Mutating a minibinder against a SAM-dependent methyltransferase

The starting design is a 90-residue helical minibinder that lays its second helix across a SAM-dependent methyltransferase from Pseudomonadota. All structures and binding outcomes here are computed, and none is measured.

Target: MLTWPAPERNKEPILRVLRPALPARGRVLEIASGTGQHVAHFAAATPQLTWLPSDPERRHRESIQARIEASGLANIASPLDLDVRVRPWPIGHAEAMVCINMIHIAPWQATLALLDEGAKLLPAGGLLYLYGPFRRQGRHTAPSNEAFDADLKRQDPAWGVRNLEDVAAEAATRGFSLQDVVPMPANNLSVLFRAGAGAPAGNASPTQAGGAVAGRGGGGR

Starting design: SFSDLSVDTMLKSVILYNEYVKLVGEENEEKLDEEQENAEIRILATFFRFKRKLEETDKTEEELIEEMREDQQESLQIFLDAVEEILENQ

Folding the sequences together gives this model.
């Protein structure tokens, strides 16, 4: 069972933003749960919810399972083997979805997959919660984030701090509305989206035709 | 395994963090915390890059571990360098 300082520092600040936005009951999927430190903290604070942790890495799922057992909590399910880019996902519905510190250490296609599958998974009004560093209007919010972005890109050119407006534009084409953007410690943001009933039922979405690619005109609703 | 290497690298970052938290002035605690969080993310990201390369190439796990050992070392070195800068400026 692995315990790291950063989740221990940020779990309570995240919970303060997350808890009022969570549904009164139901299931919450956590993407890329890692060590399980976040999901254990959140589940302890919300006994009325069932938490579904997930991670594509077996060693992380083993750590999550050990943490569930040590916690004595009854409202955390066994971790799912879930890579956002691998379909079908091993889950068909949840009332909320939480993703902490994943989208900047994965290619852009992982963000698109998260949004595609999130739109299918969540009911109208369901929460999609993101946490991490973001650019705003194409600019870094702090010099430390700019340096971090450069470091990530040196390791993998597909990685990097995402531009909030680009994520929001892609989310909008899939029926999500941006509810709130909350400043967090360490120059991070909580970004809250709500799944909408705005996406056309059963029809091919106009979203890939041009809204997000253009980033400029008329698309995105 | 590379998973073991990643855990070992992470444990080193935690040991260094605990040492440096004693040396950094109160006004720089947030900077240290941010740099340690970024180090955790870089170490994890290098592990995910390893997994992707294992899937995308014909290389063995042993070959990729040899290729990527320095990448994990660099992820940690970036943290050490950032902390030394904090200490120099206080």
């Amino acid at each position: 069972m692995l315990t790291w300082p950063a989740p221990e520092r940020n779990k309570e600040p995240i919970l303060r933003v997350l808890r009022p936005a969570l549904p009164a009951r139901g299931r919450v999927l956590e993407i890329a749960s890692g060590t399980g430190q976040h999901v254990a903290h959140f589940a302890a604070a919300t006994p009325q919810l069932t938490w579904l942790p997930s991670d594509p890495e077996r060693r992380h799922r083993e750590s999550i399972q050990a943490r569930i057992e040590a916690s004595g909590l009854a409202n955390i399910a066994s971790p799912l083997d879930l890579d956002v880019r691998v379909r079908p996902w091993p889950i068909g519905h949840a009332e909320a979805m939480v993703c902490i510190n994943m989208i900047h250490i994965a290619p852009w296609q992982a963000t698109l997959a998260l949004l595609d599958e999130g739109a299918k998974l969540l009911p109208a009004g369901g929460l999609l919660y993101l946490y991490g560093p973001f650019r705003r209007q194409g600019r870094h919010t702090a010099p430390s984030n700019e340096a971090f972005d450069a470091d990530l890109k040196r390791q993998d050119p597909a990685w990097g701090v995402r531009n909030l407006e680009d994520v929001a534009a892609e989310a909008a084409t899939r029926g999500f509305s941006l509810q709130d953007v909350v400043p967090m410690p360490a120059n991070n943001l909580s970004v809250l989206f709500r799944a909408g009933a705005g996406a056309p039922a059963g029809n091919a979405s106009p979203t890939q035709a041009g809204g997000a690619v253009a980033g400029r005109g008329g698309g995105g609703r | 395994s590379f998973s073991d290497l990643s855990v070992d690298t992470m444990l080193k970052s935690v040991i260094l963090y605990n040492e440096y938290v004693k040396l950094v002035g109160e006004e720089n605690e947030e900077k240290l915390d941010e740099e340690q969080e970024n180090a955790e993310i870089r170490i994890l990201a290098t592990f995910f890059r390893f997994k992707r390369k294992l899937e995308e190439t014909d290389k063995t796990e042993e070959e990729l571990i040899e290729e990527m050992r320095e990448d994990q070392q660099e992820s940690l070195q970036i943290f050490l360098d950032a902390v030394e800068e904090i200490l120099e400026n206080q």

The binder's first helix covers target W4 and P5 and reaches R59. Its second runs from target R9, past F148 and I105, to W159 and E57, while its third touches target D151. Every mutation is in the binder, and each trial is compared with the current lead, initially the starting design.

What happens with I41R and I78S? Prediction: the pair is strongly deleterious. R41 keeps isoleucine's contact with target F148 and adds hydrogen bonds to N101 and N188, while S78 lets go of target D151. The new bonds may not repay the cost of partly burying a charge, though either mutation could be responsible.

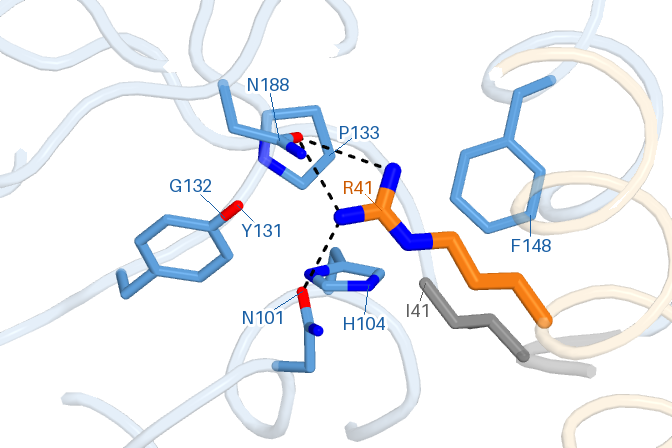
I41R near target N101, F148 and N188, with the old side chain gray, the new one orange and target residues blue. The close-ups each come from a single predicted structure, whose polar contacts are dashed; some don't hold up in repeat predictions, and the text doesn't count them.

How do F48R and R49K fare? Prediction: affinity is higher, and this becomes the current lead. F48 rested against target I105, which R48 only grazes. K49 keeps the hydrogen bond to the target's Q155 backbone and the contact with W159. These contacts do not explain the gain, although arginine may suit the nearby acidic target residues.

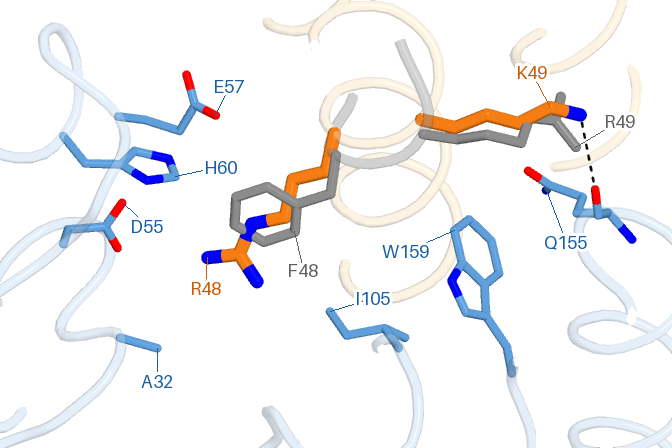
F48R and R49K with target D55, E57, I105, Q155 and W159.

What about V14A with K51V? Prediction: this is a far poorer binder, and the model cannot place it reliably. V14 covered target W4 and P5, and K51 lay at the edge of target E57. Lost nonpolar cover or lost positive charge could each matter.

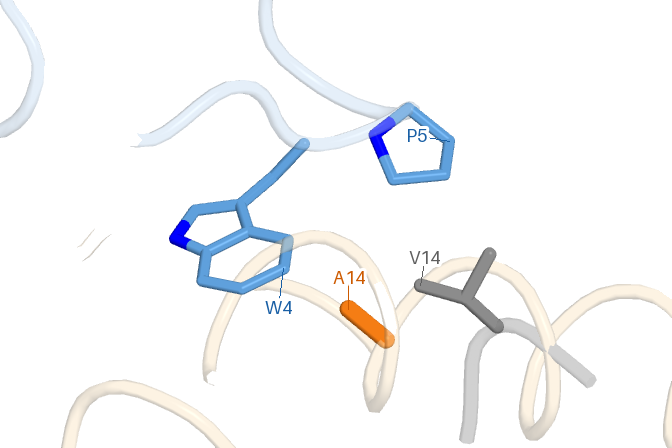
V14A by target W4 and P5, overlaid on the earlier design's pose.

Where do R42M and T46I take us? Prediction: affinity is much lower, with no dependable docking position. R42 lay against target F148, and T46 hydrogen-bonded to target Q155. An isoleucine side chain cannot make that bond, a possible cause that this pair does not isolate.

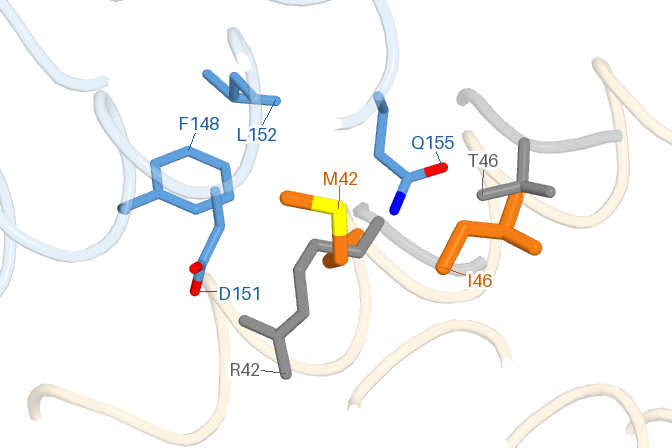
R42M and T46I near target F148, D151, L152 and Q155.

Suppose we make V7E and N38K? Prediction: the combination is strongly deleterious. K38 retains asparagine's contact with target F148 and adds hydrogen bonds to N145 and the A186 backbone. V7 only brushed the target, whereas E7 meets W4 and forms a salt bridge with R59. Binder S3 and D4 lose their bonds to that arginine, so E7 may be displacing useful partners.

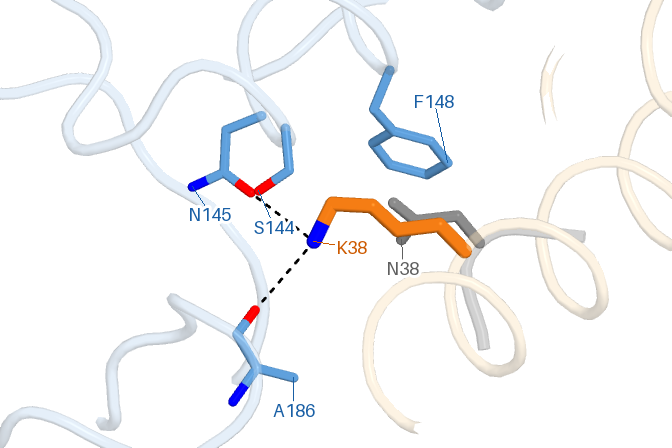
N38K with target S144, N145, F148 and A186.

And V7A with A45L? Prediction: a much poorer binder results, with its placement uncertain. V7 made only glancing contacts, while A45 sat against target I105 and W159. Leucine may be too bulky there, although shrinking position 7 could also contribute.

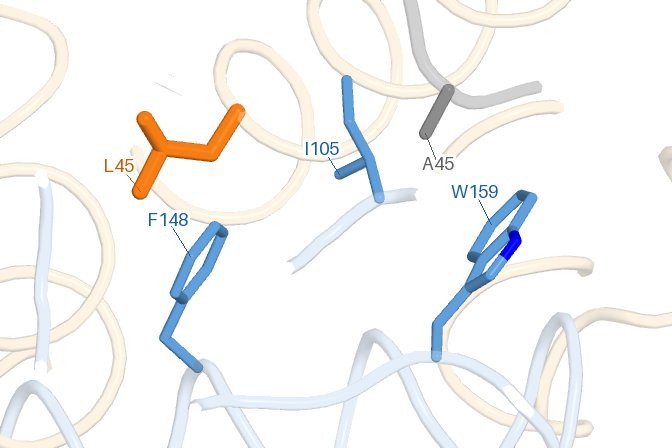
A45L by target I105, F148 and W159, overlaid on the earlier design's pose.

What do D33E and E40D do? Prediction: affinity falls sharply, and no reliable complex emerges. D33 formed a salt bridge with target R9, and E40 hydrogen-bonded to the target's A6 backbone. Both mutations preserve charge but change reach by one carbon, suggesting that length matters for at least one.

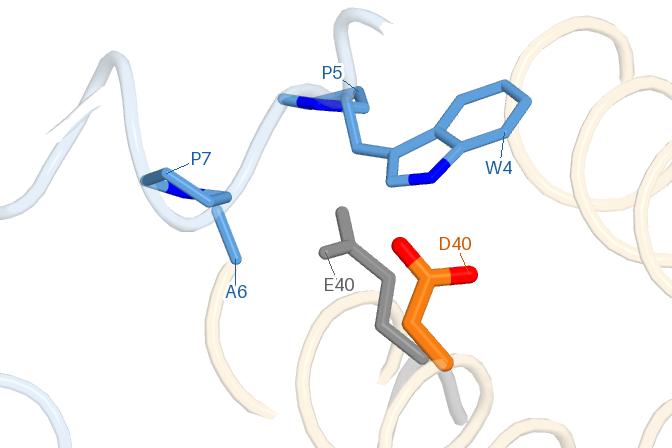
E40D by target W4, P5, A6 and P7, overlaid on the earlier design's pose.

How does N38K fare alongside A45G? Prediction: the pair is beneficial and becomes the current lead, carrying R48 and K49 with it. K38 still touches target F148 and now hydrogen-bonds to S144 and N145. G45 hardly meets target I105 and W159, where alanine had rested. Lysine's reach and glycine's small size may both help, perhaps by letting the helix settle closer.

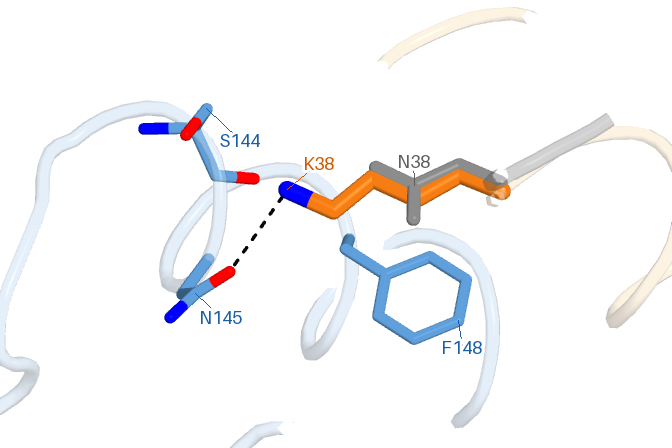
N38K with target S144, N145 and F148.

What follows from S6Y and E35Q? Prediction: the effect is neutral, so the lead stays. S6 had no lasting contact, whereas Y6 hydrogen-bonds to target W4 and H60. Position 35 skims target S144 either way. Binder Q36 loses its bond to target R9, and K38 its bonds to target S144, possibly offsetting the additions.

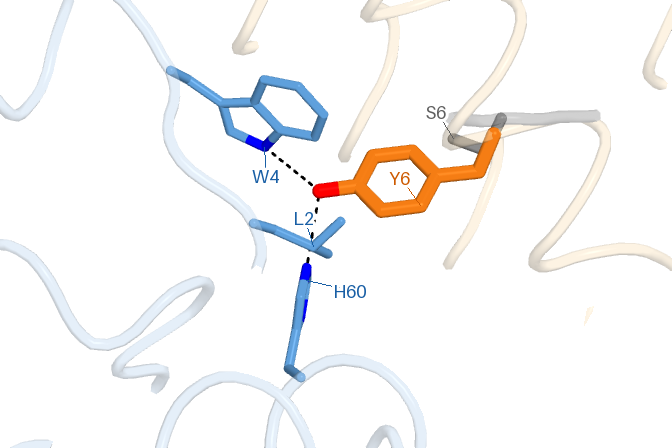
S6Y with target L2, W4 and H60.

What if we introduce L11K and V14I? Prediction: affinity is lower. L11 lay on target W4, but K11 finds no stable partner. I14 keeps valine's contact with target P5 and also reaches W4. The likelier cost is replacing a hydrophobic neighbor of tryptophan with a charged one.

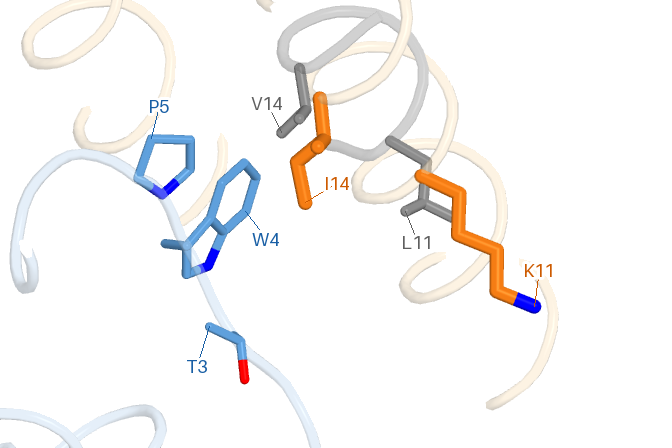
L11K and V14I near target T3, W4 and P5.

Consider I43L and D71A: what is the effect? Prediction: affinity is about the same, and neither is kept. Position 43 makes no consistent target contact with either side chain. Position 71 bonds to target Q155 through its own backbone, which alanine preserves, plausibly explaining the tolerance.

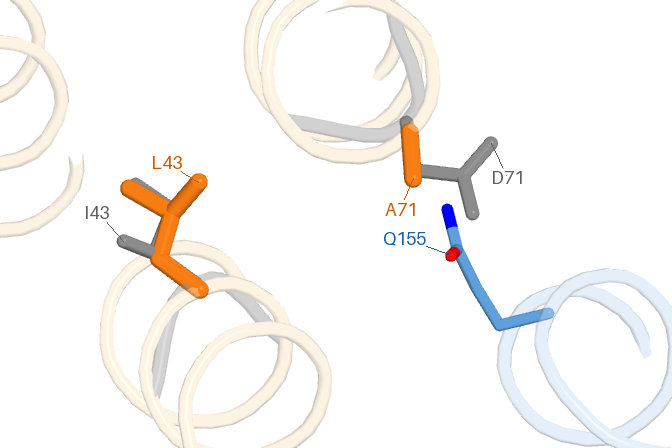
I43L and D71A, with target Q155.

How do V7E and R42M behave together? Prediction: they make a far poorer binder. M42 extends arginine's contact with target F148 to D151, L152 and Q155. E7 settles against target L2, which valine only brushed, while binder S3 loses target R59 and binder M10 loses target W4. As in the earlier V7E trial, the first helix's contacts are disturbed, casting suspicion on glutamate.

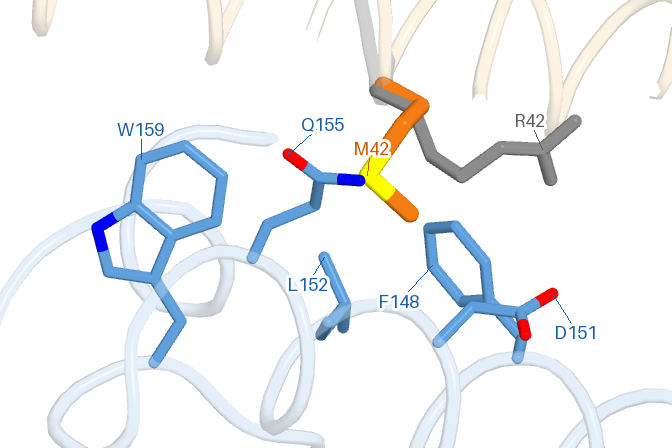
R42M with target F148, D151, L152, Q155 and W159.

What comes of S3D and T60S? Prediction: the pair is deleterious. D3 keeps serine's contact with target R59 and adds a salt bridge to R58. Binder position 60, in a loop, has no steady partner before or after. Binder K51 loses its bridge to target E57 while binder R52 gains one to target D156, leaving no clear explanation.

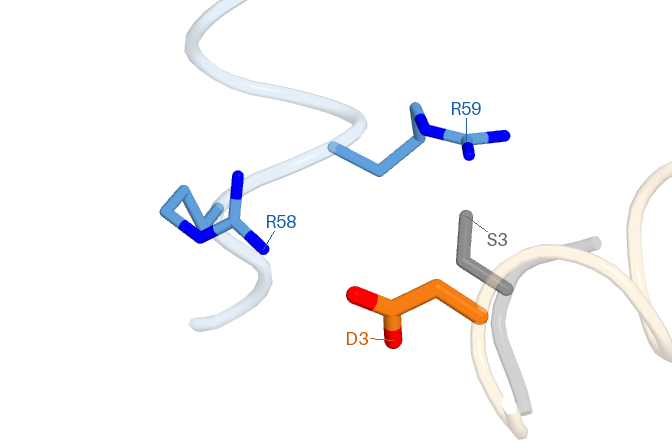
S3D with target R58 and R59.

Now what of S6Y with R42M? Prediction: this is neutral, and the lead is unchanged. Y6 again bonds to target W4 and H60 where serine was free, and M42 again spreads from target F148 to D151, L152 and Q155. Methionine is tolerated here, which points toward T46I and V7E in its earlier pairings, without proving them responsible.

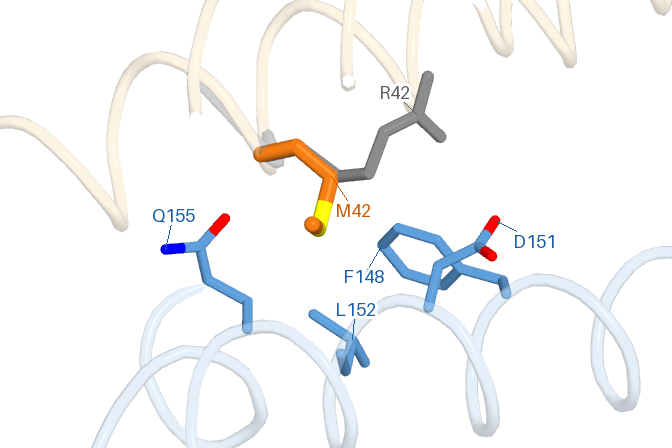
R42M with target F148, D151, L152 and Q155.

What happens with D33E and K51R? Prediction: this variant is a poorer binder. E33 still touches target R9 but loses aspartate's salt bridge. R51 trades lysine's bridge to target E57 for one to D83 and a hydrogen bond to the P56 backbone. Either longer side chain may overshoot its original partner.

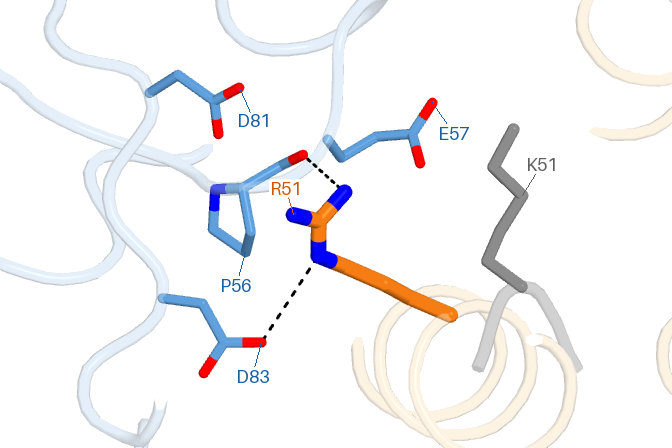
K51R with target P56, E57, D81 and D83.

The best design overall carries N38K, A45G, F48R and R49K. It is a far better predicted binder than the start, with a confidently modelled interface in which binder R48 forms a salt bridge with target D55.

Final design: SFSDLSVDTMLKSVILYNEYVKLVGEENEEKLDEEQEKAEIRILGTFRKFKRKLEETDKTEEELIEEMREDQQESLQIFLDAVEEILENQ

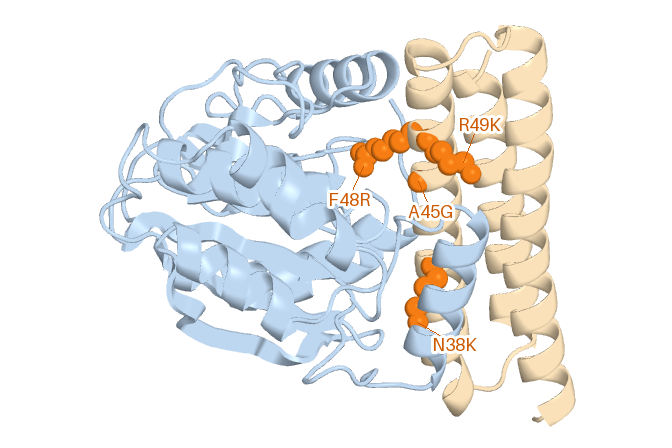
The final complex, with the target pale blue, the binder pale orange and side chains changed from the start as orange spheres.

What does this target want? The predictions favor nonpolar binder side chains at 10, 11 and 14 over target W4 and P5, and at 41 and 44 against target I105, with very little bulk at 45. They favor keeping binder D33 for target R9, E40 for the target's A6 backbone, and K38 for target S144 and N145. Farther along, basic binder residues at 48, 51 and 52 face target D55, E57 and D83, while binder K49 meets target Q155 and W159.

Since mutations came in pairs, individual preferences remain inferences. The predictions favor retaining binder V7 and T46, and avoiding charge at 11 or 41, leucine at 45, and length changes in the charged side chains at 33, 40 and 51. Added contacts alone do not ensure higher predicted affinity.